Scientist: How can a binder cover the hydrocarbon side chains of a helical surface while accommodating the charges scattered among them? That is the problem at this site on UPF0147 protein ENM88_06095 from Thermofilum.

The target sequence is: MAEMPIQIRQALELLKQIADDRGVPRNIRRVATESIEVLLDPKMSPGLKAATVISKLDEVSMDPNTPLFARTKIWQVTSLLEQVKDM

The starting nanobody is: EVQLVESGGGLVQPGGSLRLSCTASGMISNFYLMGWYRQAPGNQRELAATISSGGETTYADSVKGRFTISRDKNTVYLQMNSLKPEDTAVYYCHLFFSVRPGTVADYWGQGTQVTVSS

This is the structural model for those sequences.
């Protein structure tokens, strides 16, 4: 039985916090929601999920309007997902 | 509207077994992660086990080898073997679910008491 990496589970929690936080700009909350959908996609391998979400999060990390607390959570998500491998 | 119906808790002696079930009604997509968290008195709610729509599982280290999560359609089962007093907690079914593109939510069950008497 295939295992979901704990890092993906932890990333889901952090991304949900971003998506639910009205203090986070709407475009960033939308990227968080899209990232959750990627991590939940049954057709994607763990490594593909991680790479796709990291790519989406790189886009928002360039946004100067991203609040510091949101950047901290984004960094935490990226750090977790960089540990995810398909093999 | 998603609704979670939990069953299977109770009182058991150490070394015993219980089987929890949780049925999610109203799920219209297969973008989900479902399972159980547990909360002992005075502690924070913690992960016990989850399973994705693709069948991928995650277990807390404290339950690996003793708990088995499985899925049949929109019902998830947790087989809990070799139960210890430390497993005593309220077990909450949890569903992390994309209702439709752009909309994600999580849902919690009412909680099921599991008591392992020492």
């Amino acid at each position: 039985m295939a295992e979901m990496p704990i890092q993906i589970r932890q990333a889901l929690e952090l991304l949900k916090q971003i998506a639910d936080d009205r203090g986070v700009p709407r475009n960033i909350r939308r990227v968080a929601t899209e990232s959750i959908e990627v991590l939940l996609d049954p057709k994607m391998s763990p490594g593909l999920k991680a790479a796709t979400v990291i790519s989406k999060l790189d886009e928002v990390s360039m946004d100067p309007n991203t609040p510091l607390f949101a950047r901290t959570k984004i960094w935490q998500v990226t750090s977790l997902l960089e540990q995810v491998k398909d093999m | 509207e998603v609704q979670l119906v939990e069953s299977g808790g109770g009182l058991v002696q150490p070394g015993g077994s219980l089987r929890l079930s949780c049925t999610a009604s109203g799920m219209i997509s297969n973008f989900y992660l479902m399972g159980w968290y547990r909360q002992a008195p005075g502690n924070q709610r913690e992960l016990a086990a989850t399973i994705s729509s693709g069948g991928e599982t995650t277990y807390a280290d404290s339950v690996k080898g003793r708990f088995t999560i499985s899925r049949d359609k929109n019902t998830v089962y947790l087989q809990m073997n070799s139960l210890k007093p430390e497993d005593t907690a309220v077990y909450y079914c949890h569903l992390f679910f994309s209702v439709r593109p752009g909309t994600v939510a999580d849902y919690w069950g009412q909680g099921t008491q599991v008591t392992v008497s020492s």

Colleague: All structures and binding effects here are computed, and none is measured. Each variant carries binder mutations and is compared with the parent, the best design so far.

Scientist: What happens with Phe31→Arg and Thr103→Val?

Colleague: The calculation strongly favors the pair, which becomes the parent. In CDR1, Phe31 rests against target Leu40, Asp41 and Pro42. Arginine still touches Leu40, forms a salt bridge with Asp41 and hydrogen-bonds to the target's Glu37 backbone. Its long stem and charged tip plausibly suit this mixed patch. Position 103 only grazes the target either way, but the effects aren't separated.

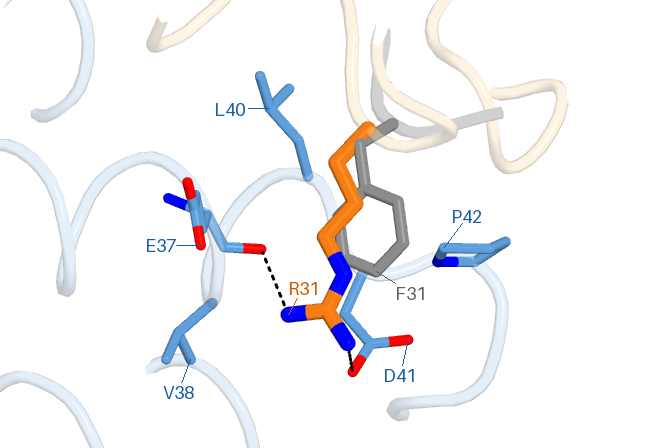
Phe31→Arg, with the old side chain gray, the new one orange and target residues, including Glu37, Leu40 and Asp41, blue. In every panel, a dashed line is a polar contact in that particular model; the text goes by what most predictions agree on, which may be fewer bonds.

Scientist: And Ser52→Thr with Val104→Ile?

Colleague: The predicted effect is negative. Thr52 settles against target Met4, while residue 104 exchanges target Ala19 for Lys16, Thr33 and Ile36. Binder Arg31 and Ser98 lose their packing against target Glu37, so the local gains may cost fit elsewhere.

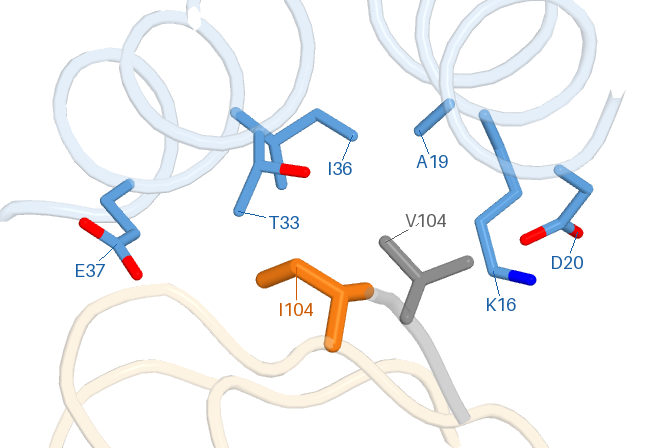
Val104→Ile with target Lys16, Ala19, Thr33 and Ile36.

Scientist: What about Arg31→Leu and Gly54→Ile?

Colleague: Together they are expected to hurt greatly. Both new side chains touch target Pro42, but leucine cannot reproduce arginine's salt bridge or hydrogen bond. That suggests hydrocarbon contact alone is insufficient here, although Ile54 may share the blame.

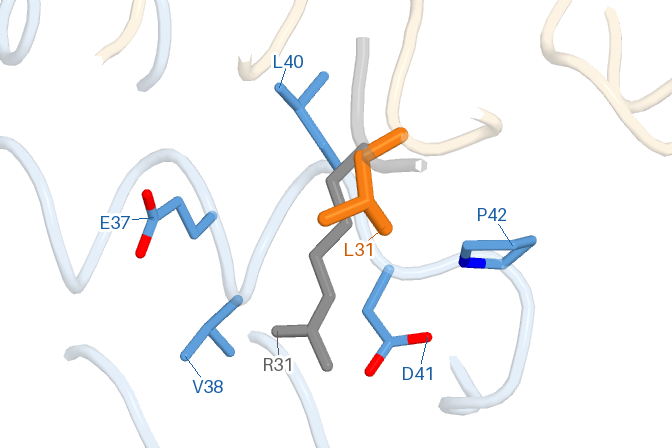
Arg31→Leu with target Glu37, Leu40, Asp41 and Pro42.

Scientist: How do Gly55→Asp and Thr58→Leu fare?

Colleague: They are favored by the calculation and carried forward. In CDR2, Thr58 only brushes target Met4 and Arg9, whereas leucine lies against Arg9, perhaps using the hydrocarbon part of that side chain. Asp55 has just marginal contact with target Met1 and Ala2.

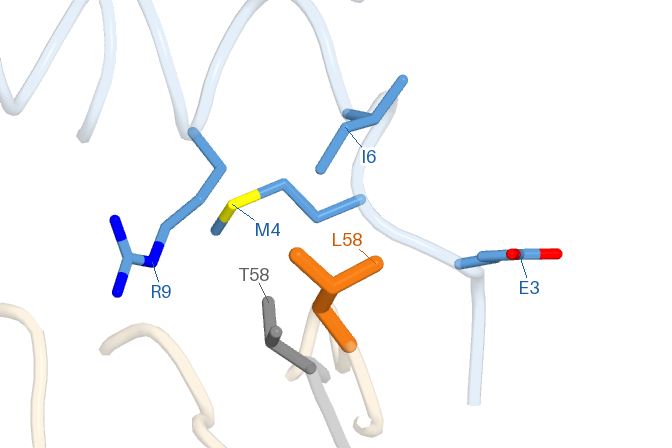
Thr58→Leu with target Met4, Ile6 and Arg9.

Scientist: And Arg31→Leu combined with Tyr32→Leu?

Colleague: The predicted effect is strongly negative. The parent's Arg31 bonds to target Glu37 and Asp41, and its Tyr32 skims Leu40. The variant cannot be placed reliably, so its contacts are unknown and losing arginine's bonds is only a possible explanation.

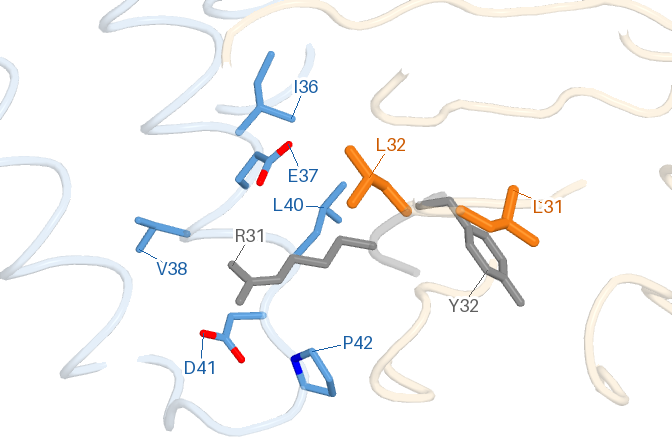
Arg31→Leu and Tyr32→Leu, laid onto the parent's pose, with target Glu37, Leu40 and Asp41.

Scientist: What do Asn30→Asp, Ser98→Val and Asp106→Glu do?

Colleague: They are expected to help, and this variant becomes the parent. In CDR3, Ser98 meets target Glu37, while valine also covers Thr33 and Ile36, plausibly burying more nonpolar surface. Glu106 keeps the salt bridge to target Lys16 without aspartate's close approach to target Asp20, which may ease repulsion. Position 30 has no persistent contact before or after. No single mutation can take the credit.

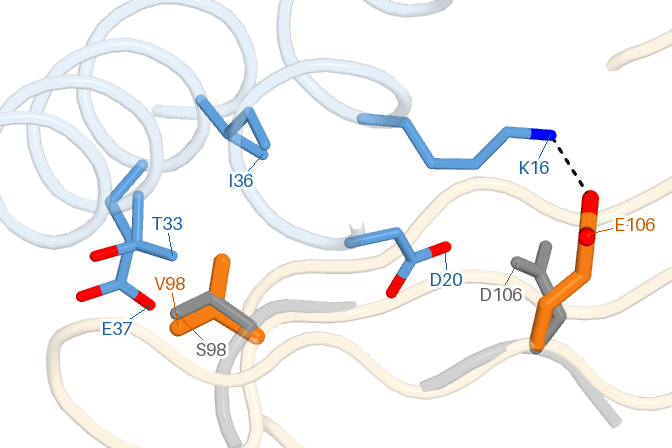
Ser98→Val and Asp106→Glu with target Lys16, Asp20, Thr33, Ile36 and Glu37.

Scientist: How about Val98→Arg with Pro101→Ile?

Colleague: The calculation strongly disfavors them. The binder sits differently, with Arg98 bonding to target Asp58 and Ser61, and residue 101 leaving target Arg30 for Met62. A long, charged side chain may not fit where valine lies.

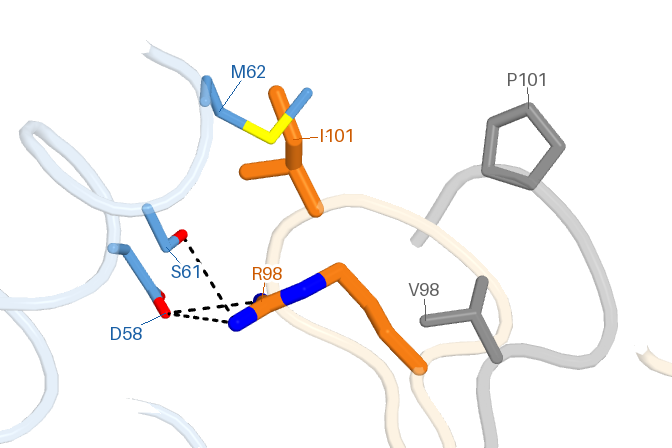
Val98→Arg and Pro101→Ile with target Asp58, Ser61 and Met62, the parent laid onto the new pose.

Scientist: And Tyr32→Asp plus Ser53→Arg?

Colleague: The predicted effect is about neutral, so the parent stays. Residue 32 still skims target Leu40, and residue 53 trades a glancing contact there for one with target Pro42. Both seem peripheral.

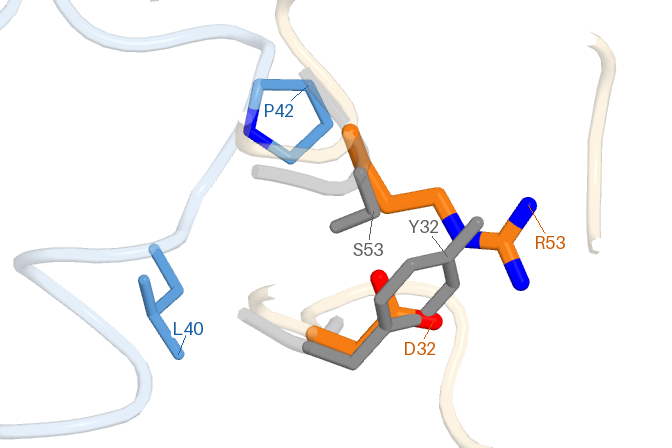
Ser53→Arg and Tyr32→Asp with target Leu40 and Pro42.

Scientist: What comes of Ser52→Asn and Pro101→Leu?

Colleague: They are expected neither to help nor to hurt. Asn52 engages target Met4 more fully, and Leu101 adds target Glu34 while retaining Arg30. Extra contact apparently need not improve a design.

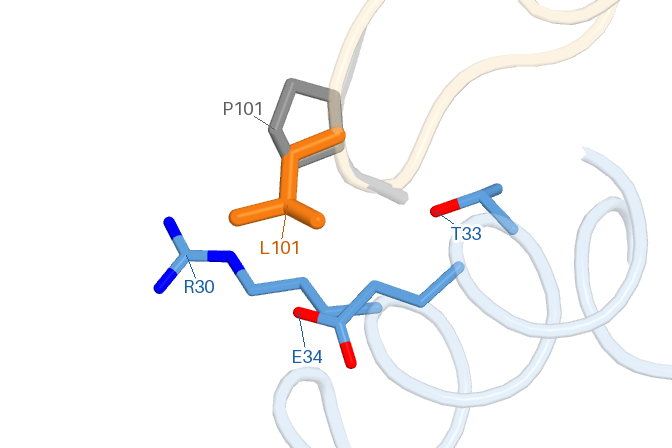
Pro101→Leu with target Arg30, Thr33 and Glu34.

Scientist: What about Arg31→Lys and Phe96→Leu?

Colleague: The calculation has no real preference, and the parent remains. Lysine touches target Glu37, Leu40 and Asp41 without arginine's salt bridge or hydrogen bond. Leu96 keeps target Lys16 but loses Ile36. The contacts don't explain why this costs so little, though a long, positive side chain at 31 may matter more than its exact bonds.

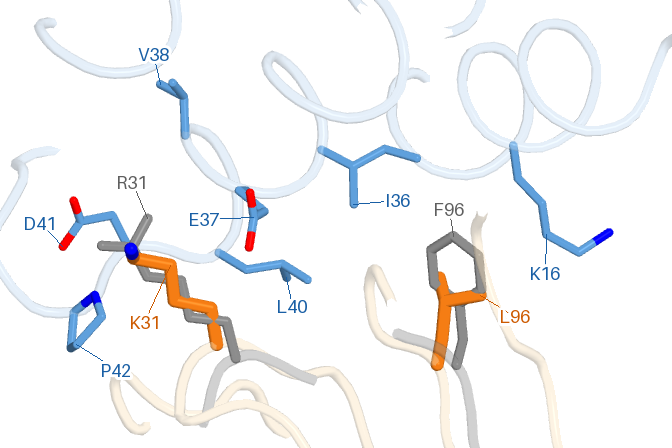
Arg31→Lys and Phe96→Leu with target Lys16, Ile36, Glu37, Leu40 and Asp41.

Scientist: And Arg100→Tyr with Gly102→Tyr?

Colleague: This pair is expected to hurt. Residue 100 loses its faint contact with target Thr33. Tyr102 spreads over target Arg30, Thr33 and Glu34, but glycine's backbone hydrogen bond to Thr33 disappears, and binder Pro101 leaves Arg30. The added bulk may displace the loop.

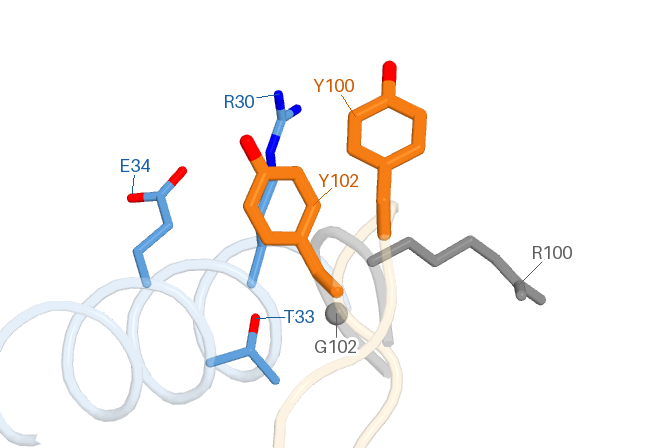
Gly102→Tyr and Arg100→Tyr with target Arg30, Thr33 and Glu34, the parent laid onto the new pose.

Scientist: How do Ile51→Tyr, Phe96→Ser and Val98→Arg compare?

Colleague: They are heavily disfavored by the calculation. Residue 51 loses target Met1, and in a different pose, residues 96 and 98 abandon target Ile36 for Trp75. Making both polar probably undermines the nonpolar contact around Ile36, and both variants containing Arg98 relocate.

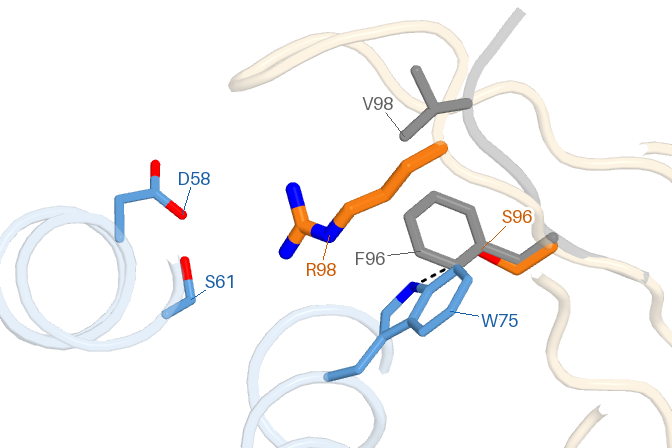
Val98→Arg and Phe96→Ser with target Asp58, Ser61 and Trp75, the parent laid onto the new pose.

Scientist: What about Ser53→Thr and Gly102→Ser?

Colleague: Essentially no change is predicted. Thr53 stays at the fringe. Ser102 preserves the backbone hydrogen bond to target Thr33 and adds bonds to the backbones of target Arg26 and Arg30. A small residue seems to fit, though the new bonds may merely replace those with water.

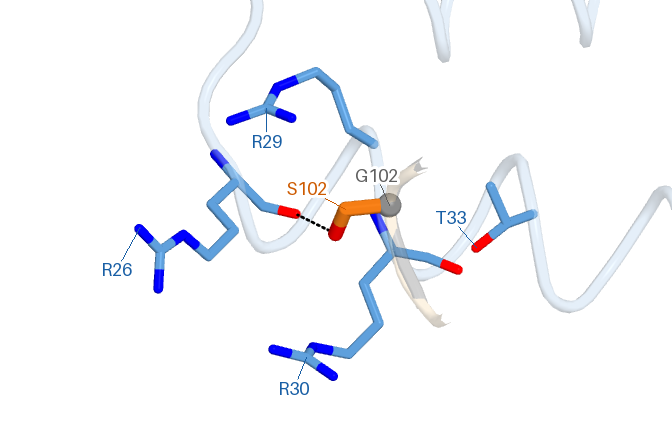
Gly102→Ser with target Arg26, Arg29, Arg30 and Thr33.

Scientist: And Ser29→Ile, Leu33→Thr and Phe96→Trp?

Colleague: The predicted effect is large and negative. Residue 29 loses a faint contact with target Glu37, residue 33 leaves target Arg9, and Trp96 retains target Ile36 but not Lys16. The pose shifts, breaking binder Arg31's salt bridge. Either the larger ring or the smaller residue at 33 could be responsible.

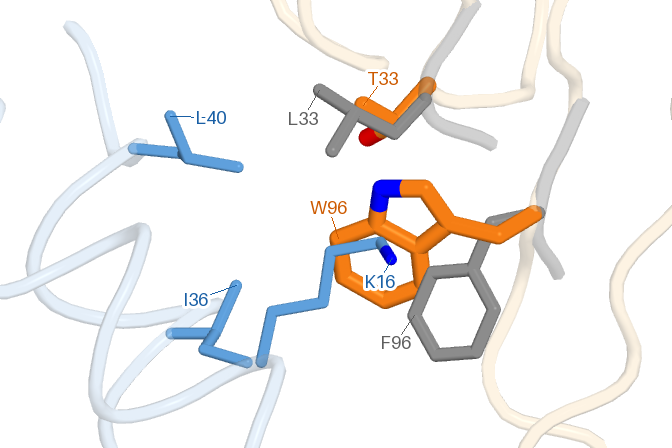
Phe96→Trp and Leu33→Thr with target Lys16, Ile36 and Leu40, the parent laid onto the new pose.

Scientist: What do Tyr32→Phe and Pro101→Glu do?

Colleague: They are neither favored nor disfavored by the calculation. Phe32, like tyrosine, grazes target Leu40. Glu101 adds a salt bridge with target Arg30 but sits near target Glu34, so attraction and repulsion may cancel.

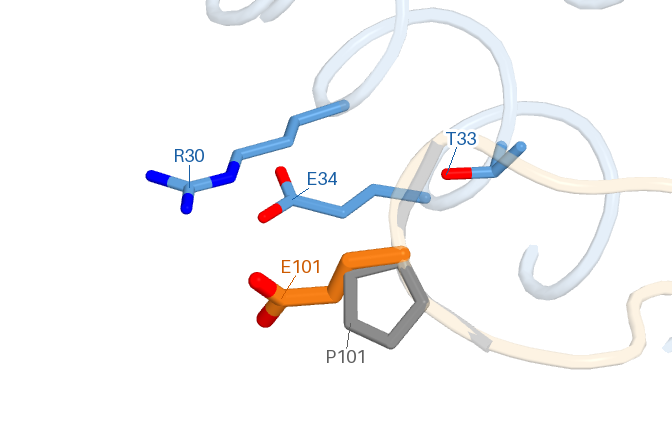
Pro101→Glu with target Arg30, Thr33 and Glu34.

Scientist: How about Tyr32→Arg with Leu58→Ile?

Colleague: The expected effect is roughly neutral. Arg32 remains peripheral, while Ile58 keeps target Arg9 and adds Met4. Binder Lys64 gains a salt bridge to target Glu3, but binder Arg31 and Tyr37 lose hydrogen bonds, possibly offsetting the gains.

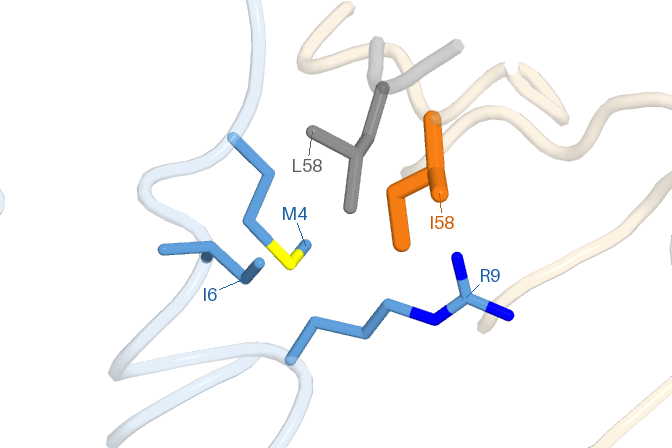
Leu58→Ile with target Met4, Ile6 and Arg9.

Scientist: And Phe96→Tyr with Pro101→Gly?

Colleague: The calculation disfavors this variant. Tyr96 adds a hydrogen bond to the target's Leu12 backbone and reaches Leu40. However, Gly101 gives up target Arg30, and binder Val98 loses target Thr33. Glycine may loosen the loop, or tyrosine's hydroxyl may alter how it sits.

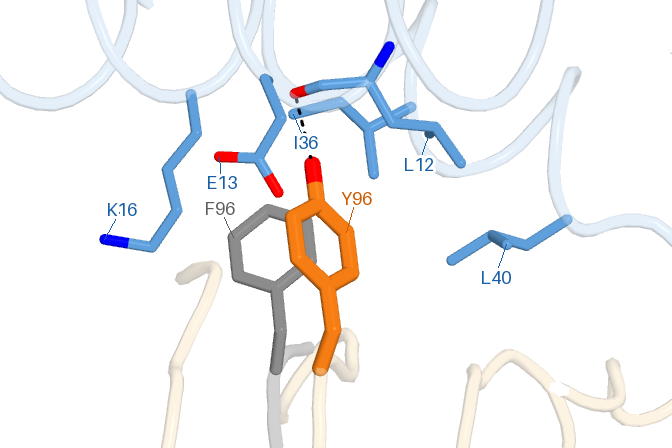
Phe96→Tyr with target Leu12, Lys16, Ile36 and Leu40.

Scientist: What happens with Arg31→Lys, Leu58→Thr and Phe96→Leu?

Colleague: They are expected to hurt. Lys31 lacks arginine's bonds and its contact with target Leu40, Leu96 loses target Ile36, and Thr58 only brushes target Arg9. Since the mutations at 31 and 96 are about neutral as a pair, the comparison points to losing Leu58, at least in this background.

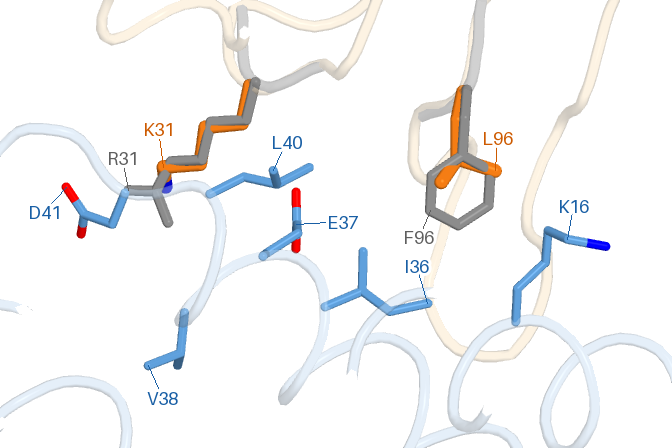
Arg31→Lys and Phe96→Leu with target Lys16, Ile36, Glu37, Leu40 and Asp41.

Scientist: Which design is best overall?

Colleague: It combines Asn30→Asp, Phe31→Arg, Gly55→Asp, Thr58→Leu, Ser98→Val, Thr103→Val and Asp106→Glu. The calculation strongly favors it over the start, and its interface is predicted with confidence.

Its sequence is: EVQLVESGGGLVQPGGSLRLSCTASGMISDRYLMGWYRQAPGNQRELAATISSGDETLYADSVKGRFTISRDKNTVYLQMNSLKPEDTAVYYCHLFFVVRPGVVAEYWGQGTQVTVSS

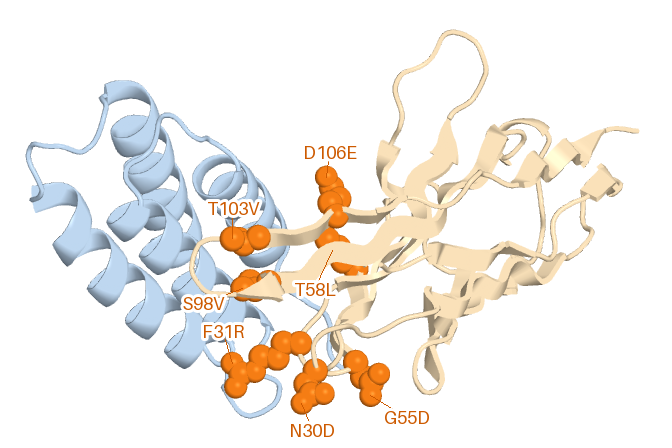
The whole final complex, with the target pale blue, the binder pale orange and side chains that differ from the start as orange spheres.

Scientist: So what does this target want from a binder?

Colleague: The predictions favor nonpolar contact bordered by matching charges. That means a long, positive residue at binder position 31, beside target Glu37 and Asp41, and leucine or isoleucine at 58, against target Arg9. In CDR3, they favor Phe96 and Val98 over target Ile36, a small residue at 102 that preserves the backbone bond to target Thr33, and Glu106 facing target Lys16.

In the modelled interface, further support comes from binder Leu33 and Tyr37 at target Arg9, binder Glu56 paired with target Lys49, and backbone bonds from binder Thr57 to target Ala2 and Met4. Binder positions 32, 53 and 101 tolerate several substitutions without predicted gain.

Because mutations come in groups, what to avoid is an inference. The predictions go against variants with leucine at 31, threonine at 58, arginine at 98, tyrosine at 102, or serine or a side chain larger than phenylalanine at 96. They also tend to disfavor new contacts that displace existing ones along CDR3.